The target is transcription elongation factor 1 homolog, from Bilateria.

Target sequence: MQYCTDLTTNKALLSDPMARRKSKRKPPPKKKMTGNLDTQFTCPFCNHEKSCDVKMERTRNTGIISCSVCLEEFQTPITYLSEPVDVYSDWIDACEAANQ

Starting nanobody, numbered sequentially along the chain: QVQLQESGGGLVQAGGSLRLSCAASRSDFLILGMNWYRQPPGMQRELVATISFLGTTYYADSVKGRFTISRDRARNTVYLQMNSLKPEDTGVYYCNAGIFDRETRELNDYWGQGTQVTVSS

The predicted pose of the binder on its target:
Amino acid sequence: MQYCTDLTTNKALLSDPMARRKSKRKPPPKKKMTGNLDTQFTCPFCNHEKSCDVKMERTRNTGIISCSVCLEEFQTPITYLSEPVDVYSDWIDACEAANQ
Amino acid sequence: QVQLQESGGGLVQAGGSLRLSCAASRSDFLILGMNWYRQPPGMQRELVATISFLGTTYYADSVKGRFTISRDRARNTVYLQMNSLKPEDTGVYYCNAGIFDRETRELNDYWGQGTQVTVSS
Repeated sequence: MQYCTDLTTNKALLSDPMARRKSKRKPPPKKKMTGNLDTQFTCPFCNHEKSCDVKMERTRNTGIISCSVCLEEFQTPITYLSEPVDVYSDWIDACEAANQ
Repeated sequence: QVQLQESGGGLVQAGGSLRLSCAASRSDFLILGMNWYRQPPGMQRELVATISFLGTTYYADSVKGRFTISRDRARNTVYLQMNSLKPEDTGVYYCNAGIFDRETRELNDYWGQGTQVTVSS
């Protein structure tokens, strides 16, 4: 069993601090911060929408995805053809395999 | 494409129980988290309970200890067991699911049509 399913994280889901923290960082900088600029994903652990950002560390052939709400993270090998959604798909595949 | 269908709503006396069900029409799509929202009369829709892809659950403070969300992965169905119901729980209850389509590589939200829950005092 991965986590207690009924109590330890219940209060976090009622907050939407992610959207507010993003607005606290205005104005949006025009910078290339690695592969998560236009793509945000729903966390498989806490189910917060648009909480997961992907870093594509291409010099290390590593994609890293993390949730800004529950802080769960995953990393996986990437190639030069990989996109942020591929890292997310790998994370979901790993989660699915763990459930079986 | 994917359709979510709620059932189990109705009229119940305060202190009673209802069990809502939400079934997804397709099993070939990867269904991530599933949620229950409710819309009380004259108010905005609010999140009631969620169950993540990995089975982690979350509840609104107003329903903690009274409501239980669960899912049956084999049937693509989520349930909301509602106990110790109060008139304040009255509203239209909506099922919502995030779905990742591996072929199109898109994450989309789907909503059911809603089921009415009315709790009389």

All structures and changes in binding described here are predictions, not measurements.

The first design makes the replacement L54V in CDR2 and is expected to be a far stronger binder than the start. Like leucine, valine shares a backbone hydrogen bond with target Pro44 and rests against Pro44, Phe45 and Cys95. The pose shifts, and target Asn99 gains a backbone hydrogen bond with binder Phe53 and a contact with binder Arg73. The shorter side chain may let the nanobody settle more snugly. L54V is carried forward.

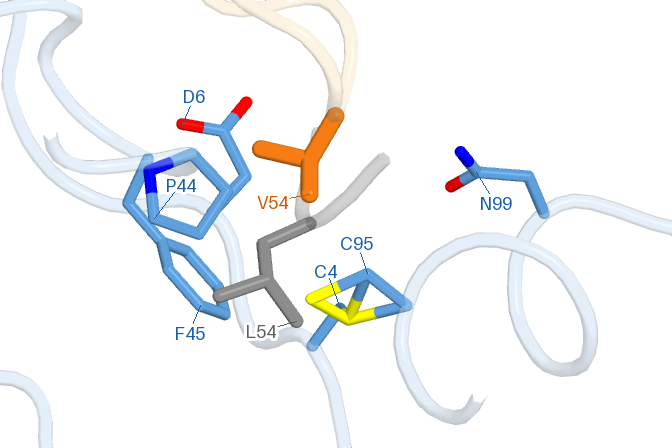
L54V is shown with the old side chain in gray, the new one in orange, and target residues including Pro44, Phe45, Cys95 and Asn99 in blue. Each close-up shows one of several predicted models, with close polar atoms joined by dashes; the text counts only contacts that most of the models share.

With R105G in CDR3, the predicted effect is negative relative to the best design so far. Arginine lies against target Val85 and forms a salt bridge with Asp86, whereas glycine only grazes Val85. Lost packing, lost charge pairing or a floppier loop could each be responsible. Arg105 stays.

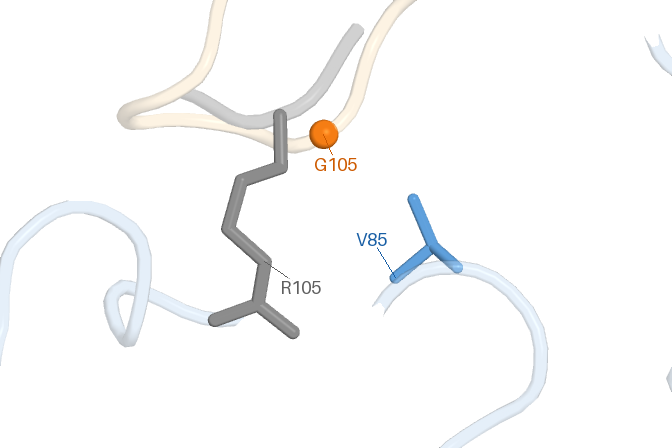
R105G is shown beside target Val85, with the old binder laid onto the new pose.

N96D, at the base of CDR3, leaves predicted binding about the same. Asparagine scarcely reaches target Leu14, and aspartate sits near the like-charged target Glu49. Any repulsion seems to be small or offset as the pose adjusts. The replacement is not kept.

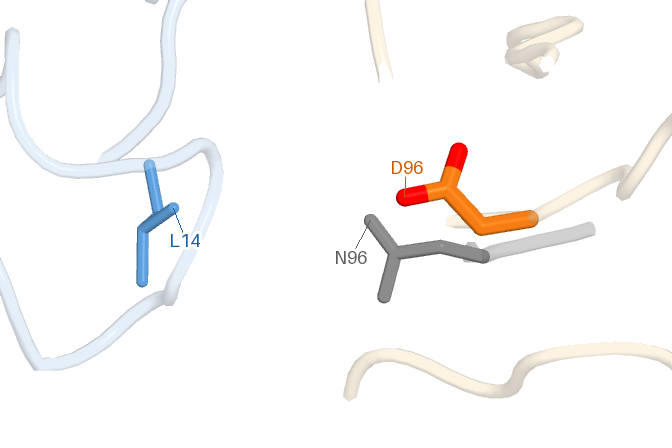
N96D is shown with target Leu14.

Y58Q in CDR2 has a neutral predicted effect. Tyrosine only brushes target Thr9 in the best design so far, and glutamine finds no lasting partner, although binder Thr50 gains a hydrogen bond to target Asn47. The ring appears to contribute little, but with no gain from removing it, Tyr58 remains.

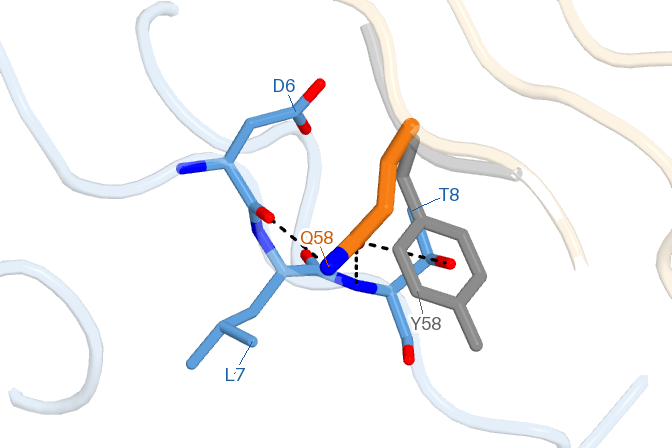
Y58Q is shown with target Asp6, Leu7 and Thr8, the old binder overlaid on the new pose.

The design with F100R in CDR3 is expected to be a weaker binder. Phenylalanine covers Val85, Tyr88 and Ser89 on the target helix. Arginine instead hydrogen-bonds to the Ser89 backbone, touches Ile92 and pairs with Asp93. Meanwhile, binder Arg102 loses its own salt bridge to Asp93, and binder Phe53 loses its bond to target Asn99. The new polar contacts apparently cannot make up for an aromatic face on the helix, and Phe100 is retained.

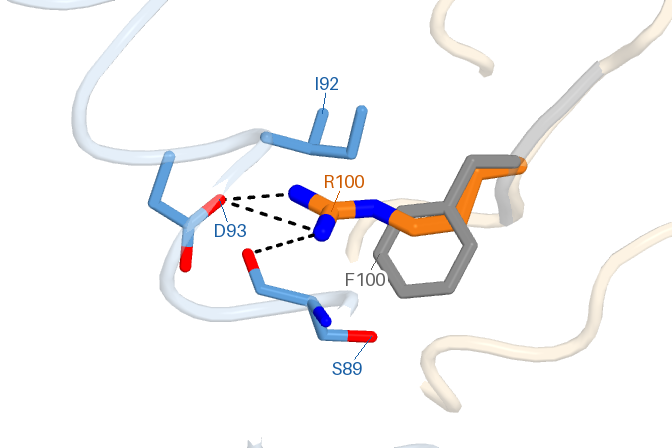
F100R is shown with target Ser89, Ile92 and Asp93, the old binder overlaid on the new pose.

For F53Y in CDR2, the predicted effect is negative. Tyrosine preserves the backbone hydrogen bond with target Pro44 and the packing against Pro44, Ile92, Cys95 and Glu96, but the backbone bond to Asn99 disappears. Accommodating the extra hydroxyl may nudge the loop out of position. The binder keeps Phe53.

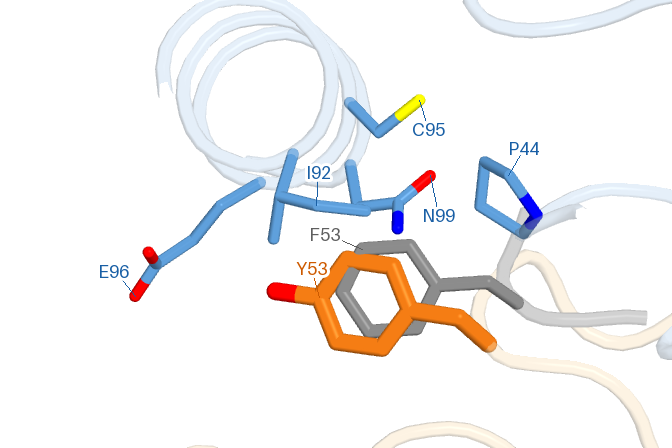
F53Y is shown among target Pro44, Ile92, Cys95, Glu96 and Asn99.

F100G is expected to give a weaker binder. Glycine gives up the ring's contacts with target Val85, Tyr88 and Ser89 and makes no stable ones of its own. Binder Arg105 gains a salt bridge to target Asp90, but the links from binder Phe53 to target Asn99 and binder Arg102 to target Asp93 break again. Since arginine and glycine share these losses, Phe100 probably helps set the whole pose, and it stays.

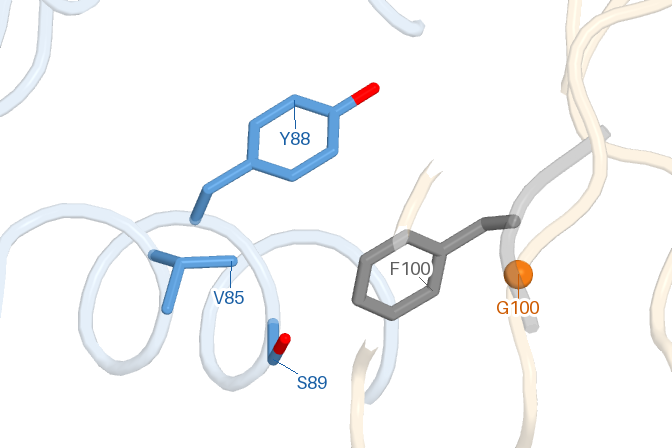
F100G is shown with target Val85, Tyr88 and Ser89.

I99T in CDR3 has a positive predicted effect. Neither isoleucine nor threonine is in sustained contact with the target, so although the pose moves, the contacts do not explain the gain. Thr99 joins Val54 in the best design so far.

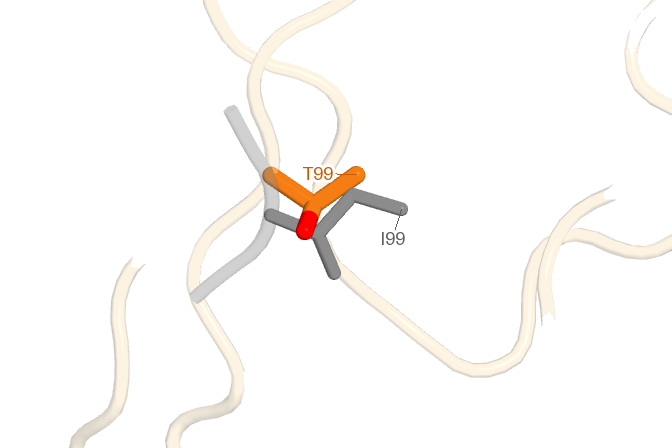
I99T is shown with no target residue close enough to be drawn.

L30V+L107E, in CDR1 and CDR3 respectively, is expected to make a stronger binder. Binder Leu30 only skims target Ile92 and Glu96, while valine sits against Ile92. Binder Leu107 lies on target Phe41 and Tyr88, while glutamate leans on target Thr42 and hydrogen-bonds to both its backbone and side chain. A carboxylate suits such hydrogen-bond donors, but the replacements come together, so neither can take the credit alone. Both are carried forward.

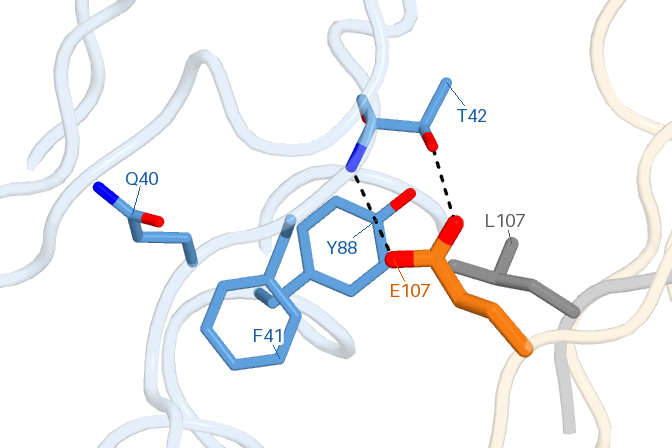
L107E is shown with target Gln40, Phe41, Thr42 and Tyr88.

The next design carries F53L+V54Y, and its predicted effect is negative. Both positions keep their backbone bonds with target Pro44. Leucine touches the same residues that the phenylalanine ring does but loses the bond to target Asn99. Tyrosine keeps target Phe45 while giving up valine's packing against Pro44 and Cys95. Bulk at position 54 may be unwelcome, consistent with L54V, though either replacement could cause the decline. Neither is kept.

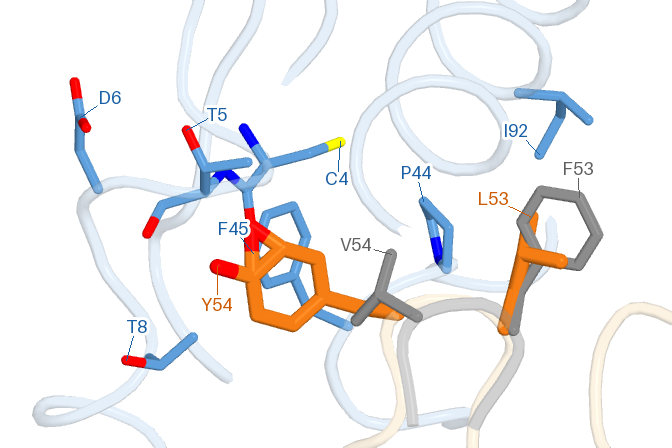
F53L+V54Y is shown with target residues including Pro44, Phe45 and Ile92, the old binder overlaid on the new pose.

T50M in CDR2 makes little difference to predicted binding. Methionine rests against target Asn47 as threonine does, while binder Ser52 loses contact with target Cys46. The longer side chain finds no additional partner, and Thr50 remains.

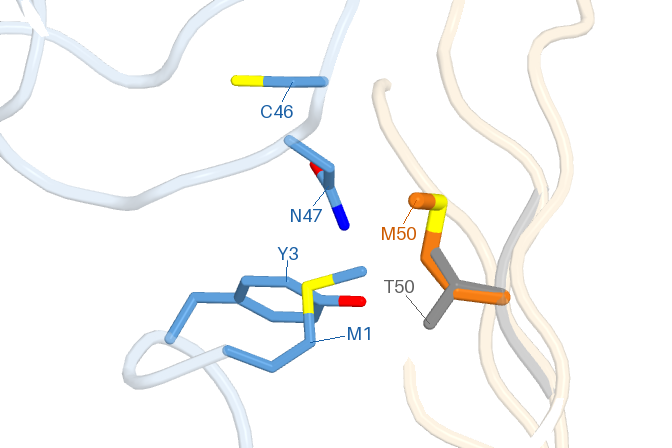
T50M is shown with target Met1, Tyr3, Cys46 and Asn47, the old binder overlaid on the new pose.

With Y58K, the design is expected to bind about as well as the best design so far. Tyrosine by now lies against target Cys46, whereas lysine holds no steady contact, and binder Thr50 switches from packing against target Asn47 to hydrogen-bonding with it. Together with Y58Q, this suggests that position 58 tolerates polar side chains. Lysine is not adopted.

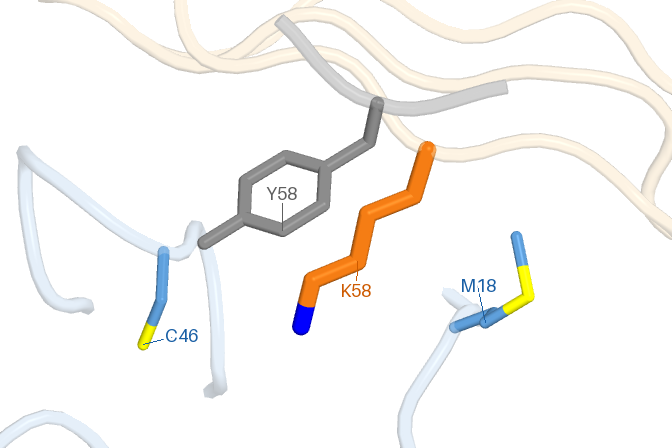
Y58K is shown with target Met18 and Cys46.

For G33L in CDR1, the predicted effect is strongly negative. Glycine barely reaches target Asn47, while leucine presses against it. Binder Asn35 loses its hydrogen bond to Asn47, binder Thr50 trades packing there for a hydrogen bond, and binder Ser52 comes away from target Cys46. The added side chain probably crowds the space that this target loop needs. Gly33 stays.

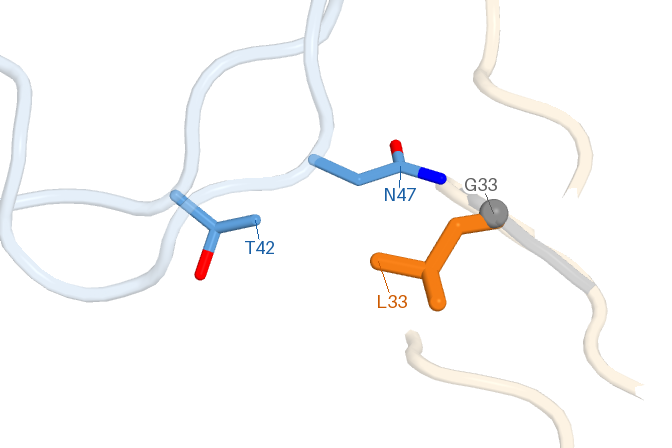
G33L is shown with target Thr42 and Asn47, the old binder overlaid on the new pose.

R105F has a roughly neutral predicted effect. Arginine at this stage forms salt bridges with target Glu83 and Asp86 and lies against Val85, and phenylalanine keeps only the Val85 contact. Set beside R105G, this suggests that a side chain large enough to cover Val85 matters more than the charge. Arg105 is retained.

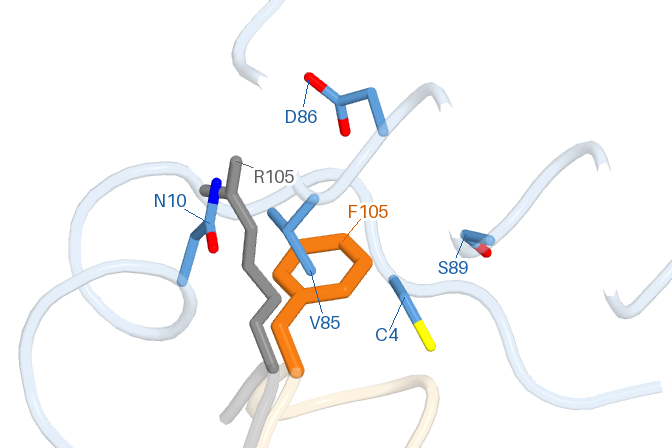
R105F is shown with target residues including Val85, Asp86 and Ser89, the old binder overlaid on the new pose.

The design with S52Y in CDR2 is expected to be a far weaker binder. Serine hydrogen-bonds to the backbone of target Pro44 and Phe45 and nestles against Phe45 and Cys46. Tyrosine touches Cys46 and Asn47 but forms neither bond. The hydrogen bonds from binder Asn35 to target Asn47 and from binder Thr56 to the target Phe45 backbone also vanish. The ring likely pries apart a close polar fit, so Ser52 stays.

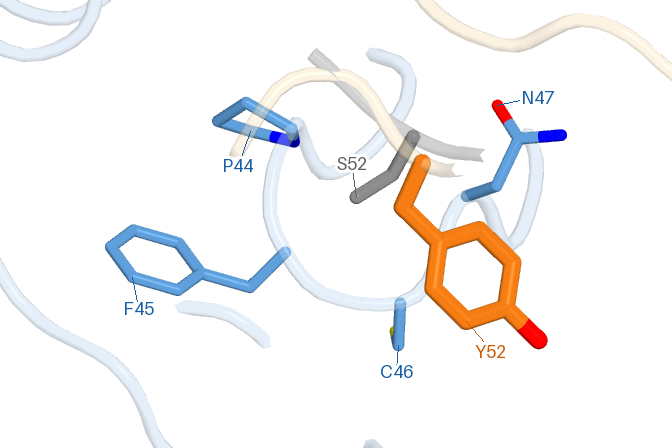
S52Y is shown with target Pro44, Phe45, Cys46 and Asn47.

E107R has a negative predicted effect. Glutamate's hydrogen bonds and packing with target Thr42 give way to arginine's bonds to the backbone of target Leu37 and Gln40 and contact with Phe41. An acceptor at Thr42 seems to suit this site better than a long donor reaching elsewhere, although this does not settle which half of L30V+L107E helps. Glu107 is kept.

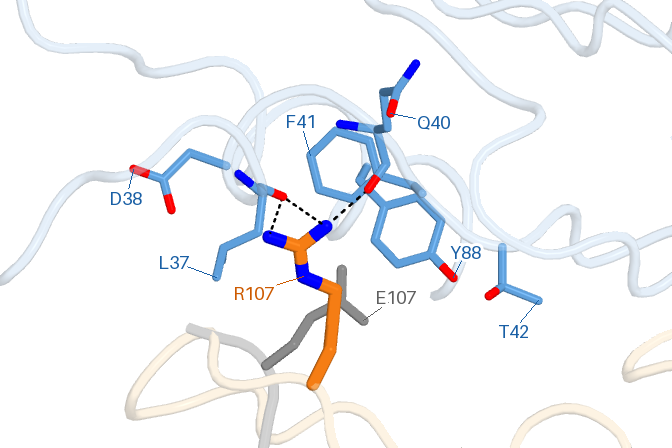
E107R is shown with target residues including Leu37, Gln40, Phe41 and Thr42.

The best design overall is L30V+L54V+I99T+L107E. It is expected to be a far stronger binder than the start, and its interface is modelled with confidence.

Final sequence: QVQLQESGGGLVQAGGSLRLSCAASRSDFVILGMNWYRQPPGMQRELVATISFVGTTYYADSVKGRFTISRDRARNTVYLQMNSLKPEDTGVYYCNAGTFDRETREENDYWGQGTQVTVSS

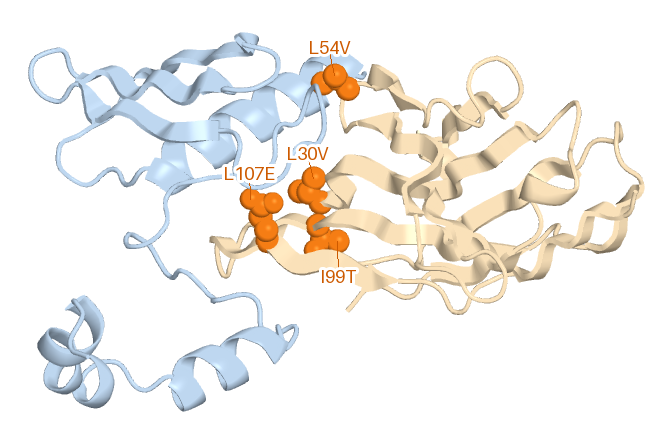
The final complex is shown with the target in pale blue, the binder in pale orange and the side chains that differ from the start as orange spheres.

The predictions favor a binder that grips both the target loop from Thr42 to Asn47 and the helix from Val85 to Asn99. Against the loop, they favor small binder residues and hydrogen bonds: Gly33 for room, Ser52 and Thr56 for the target backbone, Asn35 for target Asn47, and a compact Val54. Glutamate is preferred to arginine at binder position 107, facing target Thr42.

Against the helix, they favor phenylalanine at binder positions 53 and 100, and a substantial side chain, arginine or phenylalanine, at 105. In the best model, binder Val30 touches target Ile92 and binder Arg102 pairs with target Asp93 and Glu96, though neither is tested alone. Binder Thr99 is favored without a direct contact, while positions 50, 58 and 96 are indifferent to the replacements tried. The predictions argue most strongly against bulk at 33 or 52, and also against a hydroxyl on the ring at 53, loss of the ring at 100, and glycine at 105.